Q: The target is the 16S rRNA methyltransferase RsmD from Verrucomicrobiales: MRVIAGCARGMRLQAPPTHTRPSTDRLREALFSILQARLEGAHILDLFAGSGALGIEALSRGAEKAVFVEEDRIAGKTLKKNLEQVRLAGRATVLECDVFAYLKSSRMVFDIVLADPPYASNADCDLAGNLLSDSRLSELLSDDGLVVIEVEAERENPVAPGWEVIDRRVYGSSAILFYAWQESR

The starting binder is a nanobody: QLQLVESGGGLVQPGGSLRLSCEASGFKFRSANMGWYRQAPGKQRELVAYINLLGIPDYADSVKGRFTISRDNAKNTVYLQMNSLRPEDTAIYYCAKVRRDYDGEESVYWGKGTPVTVSS

In silico complex, binder last:
Amino acid sequence: MRVIAGCARGMRLQAPPTHTRPSTDRLREALFSILQARLEGAHILDLFAGSGALGIEALSRGAEKAVFVEEDRIAGKTLKKNLEQVRLAGRATVLECDVFAYLKSSRMVFDIVLADPPYASNADCDLAGNLLSDSRLSELLSDDGLVVIEVEAERENPVAPGWEVIDRRVYGSSAILFYAWQESR
Amino acid sequence: QLQLVESGGGLVQPGGSLRLSCEASGFKFRSANMGWYRQAPGKQRELVAYINLLGIPDYADSVKGRFTISRDNAKNTVYLQMNSLRPEDTAIYYCAKVRRDYDGEESVYWGKGTPVTVSS
Repeated sequence: MRVIAGCARGMRLQAPPTHTRPSTDRLREALFSILQARLEGAHILDLFAGSGALGIEALSRGAEKAVFVEEDRIAGKTLKKNLEQVRLAGRATVLECDVFAYLKSSRMVFDIVLADPPYASNADCDLAGNLLSDSRLSELLSDDGLVVIEVEAERENPVAPGWEVIDRRVYGSSAILFYAWQESR
Repeated sequence: QLQLVESGGGLVQPGGSLRLSCEASGFKFRSANMGWYRQAPGKQRELVAYINLLGIPDYADSVKGRFTISRDNAKNTVYLQMNSLRPEDTAIYYCAKVRRDYDGEESVYWGKGTPVTVSS
């Protein structure tokens, strides 16, 4: 897979040898076309980062900084190599830790949170639903911040109090969900 | 205080055009979904056009191809460009802030409305 647009356009990214499914170029192109107006100068959080393809695309298209959270050590090494290859490591921080541990401890604020959790193999492992229901997630958002979660295409949208589903886009077996945090009305 | 102030309505001949504007205040406009609704005398208020916070529009079938919704986040303003107007477009047009809760419930905050009359 490769970077689609921006300063790193056309540069190749390696997939880690583990369980990470690669996102398609079509999915990333559509996602970042929708986000384009929000990327310049933005602070990005890439949860379940894998190869870093989502966060790297954001940086390539003008995001200011990105934090990548990936608990798998092998995937983290691949991610660091990808960042060096595309010459974006200077704008990136890679954290080898559990996503929910990061949410508990972080005091940073982000404009866009990108999450590509592993798909649930059973109901007890619903990382997308768990992420959205974690009350600390909204505390990491700037005033205009968005959360983008990739899920299985046939899955009902994860929902949680305070979060509005703004848009849903389906690409093959995957869907991209856009969420905004709602203040009290 | 949440406020939606519409302008641009008036009397126009069939086939003419009008541009409605809605200036918003008292909320984070960039994070809101917005819409235009209309109500003809004796009829229920109906959705005309909707634009989400990402700028993606949606339209009622009766106005597709004739009306265009847009937003300017720098001016906290949503617009409705109405072309090829017909007498059946005569109504009070309301700017709206639309919230869809996690449980599927929809809540709408209405502006005061701006009248549009299409007649010879």

Where do they meet?

A: Every structure and outcome here is predicted, with no measurements behind it. Numbering runs sequentially along each chain, not by an antibody scheme. The binder's CDR1 loop faces the target's acidic Asp143 and Asp144. CDR2 covers a hydrophobic patch formed by target Ile34, on a helix, and Ile166 and Phe178, on strands. CDR3 reaches the target's loop residues Ala160, Pro161, Gln182 and Arg185.

Q: Binder Leu53 rests on target Ile166 and has a backbone hydrogen bond to target Arg38, while binder Arg99 lies against Gln182 and Arg185. What do Leu53 to Asp and Arg99 to Leu do to affinity?

A: They sharply reduce predicted affinity, and no reliable pose emerges. Placing a carboxylate against hydrophobic Ile166 is plausibly costly, though either mutation could contribute.

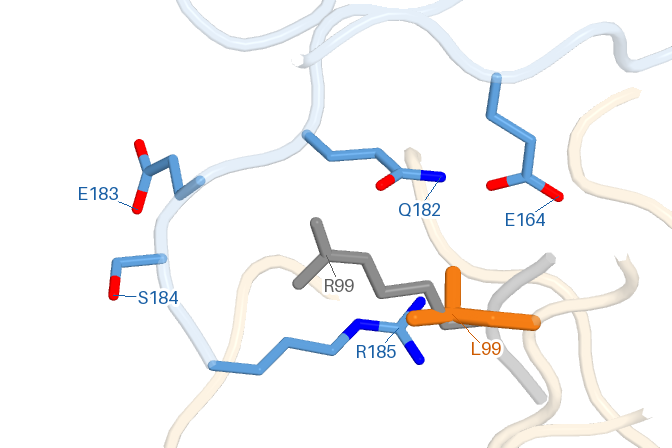
Arg99 to Leu, with the old side chain gray, the new one orange, and target residues including Gln182 and Arg185 blue. The close-ups each come from a single predicted structure, whose polar contacts are dashed; the text counts only contacts that most of the models share.

Q: Binder Asp101 has no stable contact with the target. Suppose Asp101 to Leu is introduced. What happens to binding?

A: Probably little changes in the model. Leucine finds no lasting partner either, which may explain the indifference. The starting sequence remains the working design.

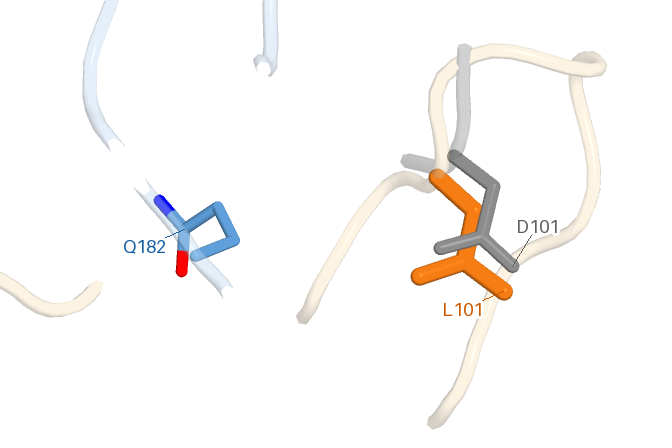
Asp101 to Leu, near target Gln182.

Q: Binder Arg100 grazes target Glu164, and binder Ser107 grazes Arg185. Does binding survive Arg100 to Trp with Ser107 to Gln?

A: No, it is predicted to weaken greatly, leaving the binder's placement uncertain. Such light contacts explain little, though trading a positive charge for a bulky ring beside Glu164 may hurt.

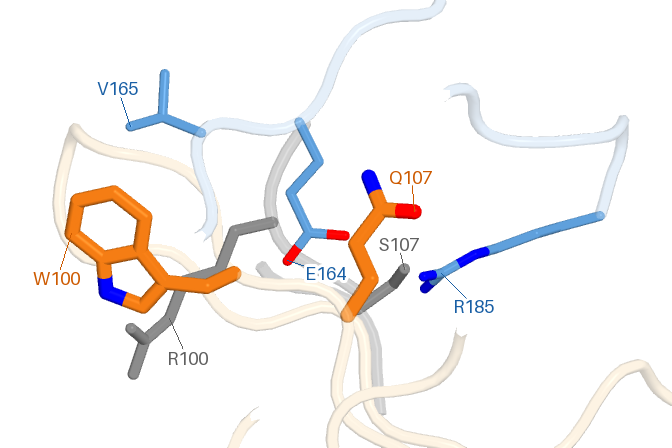
Arg100 to Trp and Ser107 to Gln, with target Glu164, Val165 and Arg185.

Q: Binder Lys28 lies against target Asp143 and forms salt bridges with it and Glu183. How does Lys28 to Arg stack up against the working design?

A: Ahead of it in predicted binding, so Arg28 is carried forward. It keeps the packing and salt bridge at Asp143, but the Glu183 bridge goes, as does binder Arg30's bridge to Asp144. Arginine's flat guanidinium group may fit Asp143 better, but the contacts alone don't explain the gain.

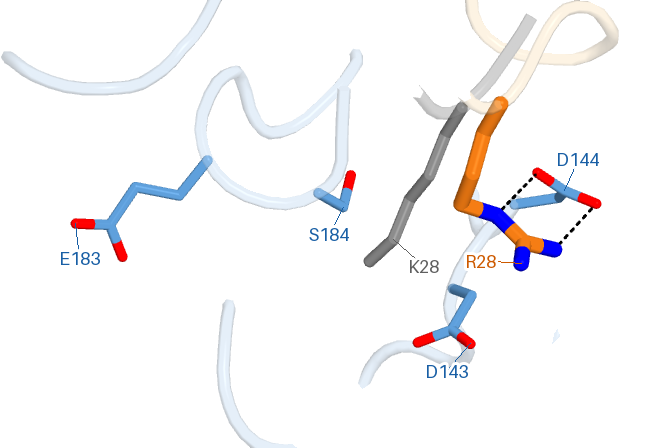
Lys28 to Arg, with target Asp143, Asp144 and Glu183.

Q: Binder Tyr102 sits on target Ala160 and Pro161. Were the binder to carry Tyr102 to Phe, how would it fare?

A: Worse than the working design, by prediction. Phenylalanine covers the same residues, so the hydroxyl seems to matter for a reason the contacts don't reveal.

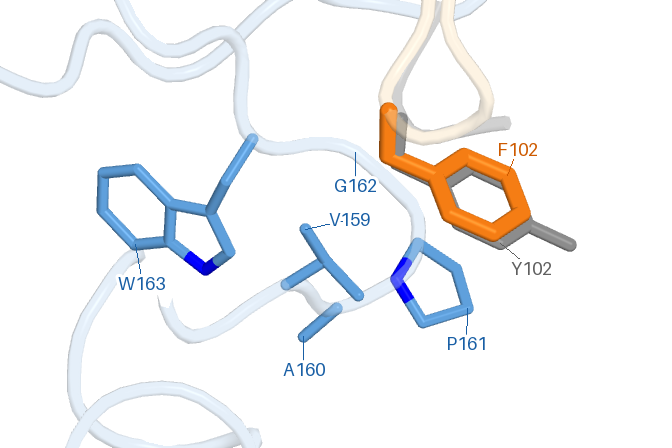
Tyr102 to Phe, beside target Ala160, Pro161 and Trp163.

Q: Binder Asn33 hydrogen-bonds to target Glu164. What does Asn33 to Ser do to affinity when Tyr102 to Pro also replaces the ring on Ala160 and Pro161?

A: The pair greatly lowers modelled affinity and yields no dependable pose. Serine may be too short to reach Glu164, while proline removes the aromatic surface and constrains the loop.

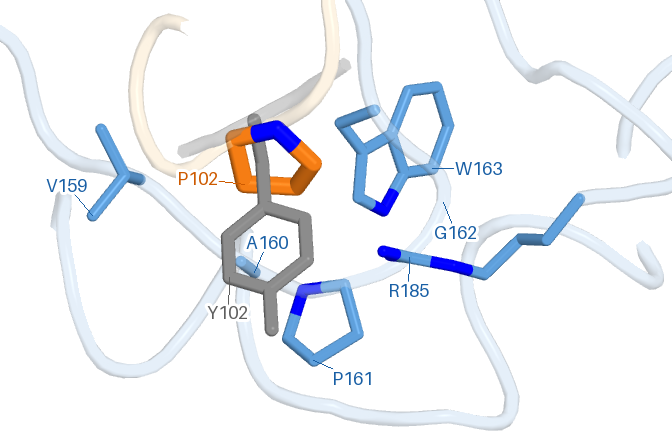
Tyr102 to Pro, with target Ala160, Pro161 and Trp163.

Q: Binder Arg28 pairs with target Asp143, and binder Lys97 only brushes Arg185. Suppose a candidate has Arg28 to Tyr and Lys97 to Gln. What happens?

A: Binding is expected to weaken severely, and the model settles on no clear arrangement. Both mutations remove positive charge, and tyrosine cannot form the Asp143 salt bridge, which is one plausible cause.

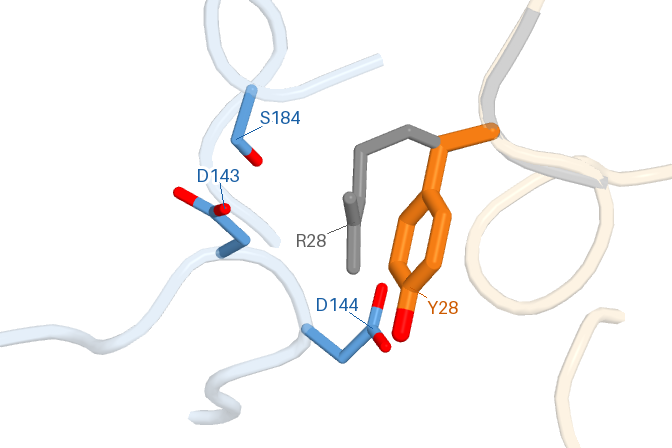
Arg28 to Tyr, near target Asp143 and Asp144.

Q: Returning to the Glu164 hydrogen bond and the ring on Ala160 and Pro161, does binding survive Asn33 to Ser with Tyr102 to Gly?

A: No, predicted binding falls steeply, with no trustworthy pose. Glycine offers no side chain for packing and may loosen CDR3. Ser33 is also in the proline candidate, so its share of either loss is unknown.

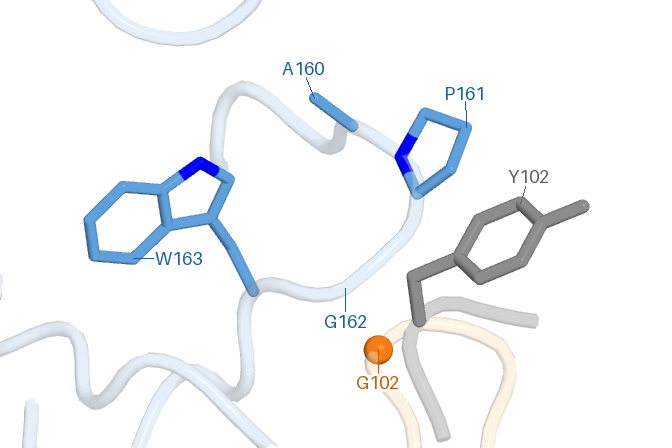
Tyr102 to Gly, beside target Ala160 through Trp163.

Q: In the working design, Arg99 skims target Glu164 and Gln182, and Asp101 skims Gln182. How does Arg99 to Leu with Asp101 to Tyr compare?

A: It falls behind in computed binding. Leu99 has no steady partner, while Tyr101 leans on target Arg185. Salt bridges also appear from binder Arg30 to Asp144 and binder Asp103 to Arg185. These additions don't account for a loss; perhaps leucine is poorly suited to such polar surroundings.

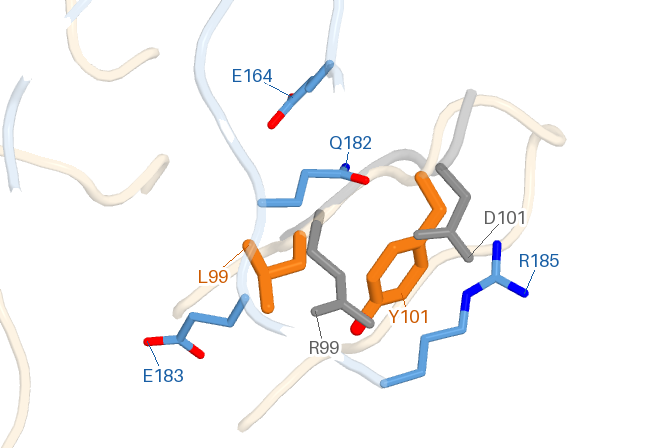
Arg99 to Leu and Asp101 to Tyr, with target Glu164, Gln182 and Arg185.

Q: Were the binder to carry only Arg28 to Asn, replacing the side chain that bridges to target Asp143, how would it fare?

A: Far worse, the prediction says, with no convincing pose. This mutation isolates position 28. Asparagine is short and neutral, suggesting that the acidic loop needs a long, positive partner.

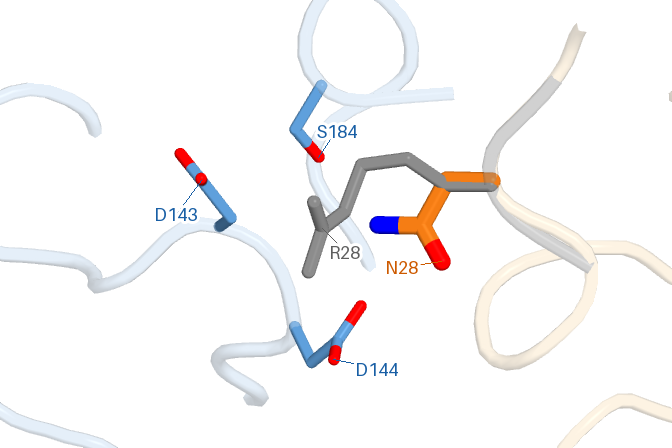
Arg28 to Asn, near target Asp143 and Asp144.

Q: Binder Ser31 hydrogen-bonds to target Asp144 and touches Arg185, while binder Ile56 rests on Asp167 and Arg169. What do Ser31 to His and Ile56 to Leu do to affinity?

A: They raise predicted affinity, and both join the working design. His31 fits against target Asp144 and Ala180, hydrogen-bonds to the Trp181 backbone, and uses its own backbone to bond with Gln182. Leu56 keeps Asp167 and exchanges Arg169 for target Ile34. Hydrogen bonds also appear from binder Arg28 to the Asp143 backbone, and from the binder's Arg100 backbone to Glu164. Histidine may fill space that serine leaves open, and leucine may extend the hydrophobic contact, but neither can be credited alone.

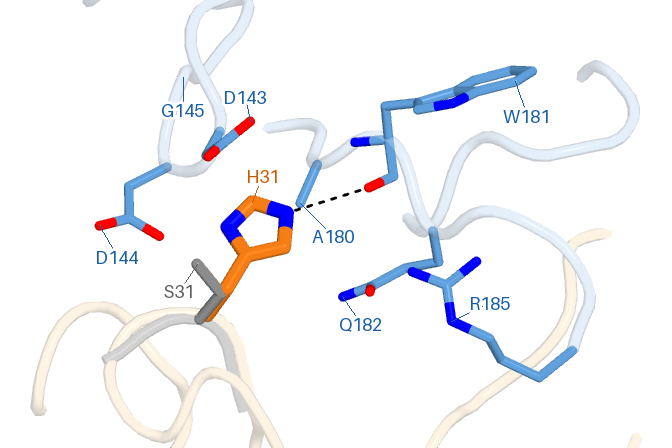
Ser31 to His, with target Asp144, Ala180, Trp181 and Gln182.

Q: Suppose His31 to Gln alters that contact with Asp144 and Ala180, while Leu54 to Asn replaces the side chain on target Ile34, Ile166 and Phe178. What happens?

A: Modelled binding weakens drastically, and the binder cannot be placed reliably. A polar amide probably suits the hydrophobic patch poorly, and glutamine may not reproduce the fit of histidine's ring.

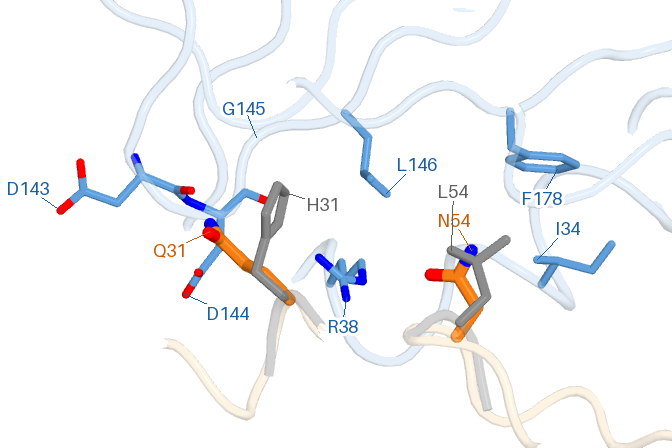
His31 to Gln and Leu54 to Asn, with target Ile34, Asp144 and Phe178.

Q: Binder Arg28 now touches target Asp143 and bonds to its backbone, while binder Tyr50 has no consistent target contact. Does binding survive Arg28 to Tyr with Tyr50 to Arg?

A: No, a large loss is predicted, without a credible pose. Adding a positive charge at position 50 apparently cannot replace the one at 28, and it may carry its own cost.

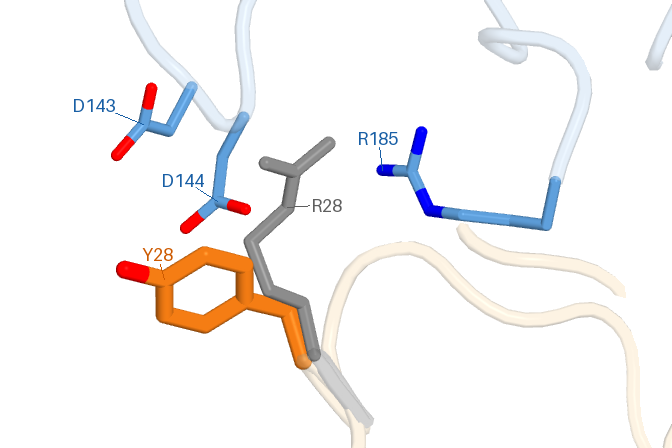
Arg28 to Tyr, with target Asp143, Asp144 and Arg185.

Q: Binder Arg100 bonds to target Glu164 through its backbone, and binder Asp101 has no regular partner. How does Arg100 to Lys with Asp101 to His stack up?

A: Ahead on predicted binding, so both enter the working design. Lys100 keeps the backbone bond and also lies against Glu164. His101 touches and hydrogen-bonds to target Arg185, which gains salt bridges from binder Asp103 and Glu105. The pair may help arrange CDR3 around that arginine, though their contributions can't be separated.

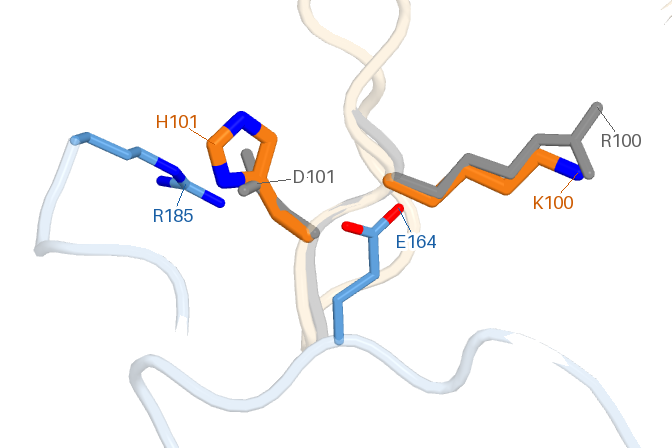
Arg100 to Lys and Asp101 to His, with target Glu164 and Arg185.

Q: Binder Arg28 now bridges to target Asp143 and Asp144, and binder Glu105 to Arg185. Were a candidate to carry Arg28 to Gly and Glu105 to Leu, how would it fare?

A: Much worse than the working design in the model, with its position unresolved. Neither replacement can form a salt bridge, so CDR1 and CDR3 probably both lose electrostatic support.

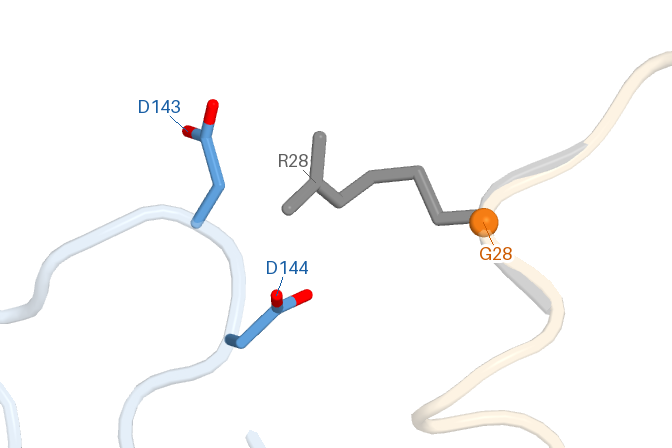
Arg28 to Gly, beside target Asp143 and Asp144.

Q: Binder Tyr102 still covers target Ala160 and Pro161. What does Tyr102 to Leu do to affinity?

A: It cuts computed affinity heavily, and no firm pose remains. Hydrophobicity alone seems insufficient. A flat ring probably lies against proline better than a branched chain does, consistent with phenylalanine's smaller penalty.

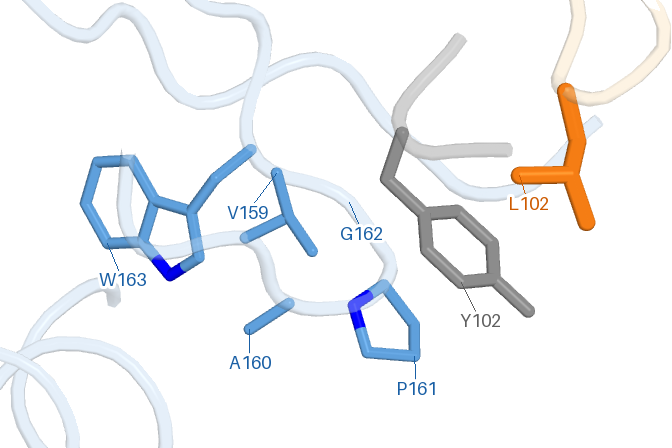
Tyr102 to Leu, beside target Val159 through Trp163.

Q: Binder Leu53 still meets target Ile166 and Arg38. Binder Arg99 now rests on Gln182 and bonds to the backbones of Gln182 and Glu183. Suppose Leu53 to Gln and Arg99 to Asn come together. What happens?

A: Binding is expected to drop greatly, with no well-defined pose. Glutamine puts a polar group beside Ile166, and asparagine may fall short of the target's backbone. Either could be responsible.

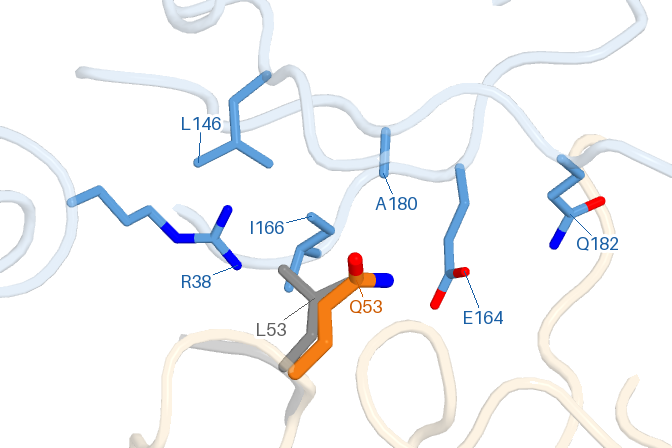
Leu53 to Gln, with target Arg38, Leu146 and Ile166.

Q: Binder Arg30 bonds through its backbone to target Arg38, despite their like charges, and binder Tyr102 lies on Ala160 and Pro161. Does binding survive Arg30 to Tyr with Tyr102 to Phe?

A: No, predicted binding is far weaker, and the binder sits differently. Tyr30 just brushes target Val109, while Phe102 moves onto target Ile34, Arg38, Leu146 and Ile166. Any relief of charge repulsion seems outweighed, but Phe102 is unfavorable by itself, so Tyr30's share is unclear.

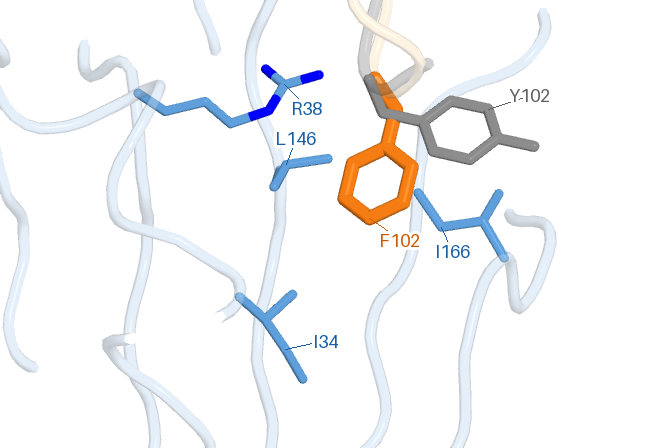
Tyr102 to Phe, with target Ile34, Arg38, Leu146 and Ile166.

Q: Which design is best overall?

A: The one combining Lys28 to Arg, Ser31 to His, Ile56 to Leu, Arg100 to Lys and Asp101 to His. It is predicted to bind far better than the start, with a confidently modelled interface.

Its sequence is: QLQLVESGGGLVQPGGSLRLSCEASGFRFRHANMGWYRQAPGKQRELVAYINLLGLPDYADSVKGRFTISRDNAKNTVYLQMNSLRPEDTAIYYCAKVRKHYDGEESVYWGKGTPVTVSS

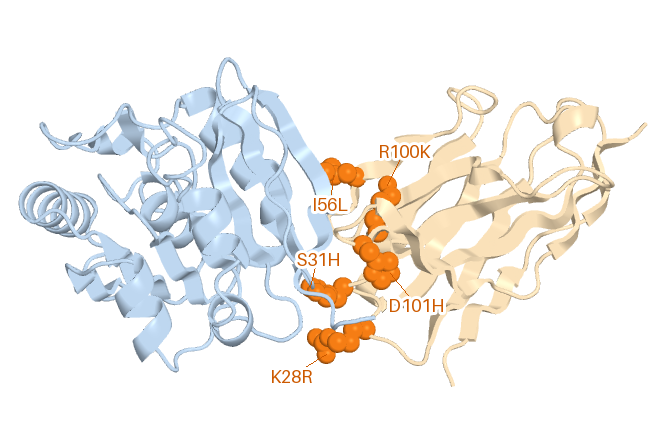
The final complex, with the target pale blue, the binder pale orange, and side chains that differ from the start as orange spheres.

Q: What does this target want from a binder?

A: The clearest predicted preferences come from single mutations: a long, positive side chain at binder position 28, preferably arginine, facing target Asp143 and Asp144, and tyrosine at 102 against Ala160 and Pro161.

The rest is inferred from paired mutations and contacts. The predictions favor leucines at binder positions 53, 54 and 56 over the target's Ile34, Ile166 and Phe178 patch, with binder Asn52 bonding to the Ile166 backbone. They favor binder His31 between Asp144 and Ala180, and binder Asn33 and Lys100 at Glu164. At the target's tail, they favor binder Arg99 reaching the backbone, with His101, Asp103 and Glu105 gathered around target Arg185.

They argue against neutral residues at 28, nonaromatic residues at 102, and, less directly, polar groups at 53 or 54 and shorter side chains at 99. Extra salt bridges alone are a poor guide, since a candidate can gain them and still lose predicted affinity.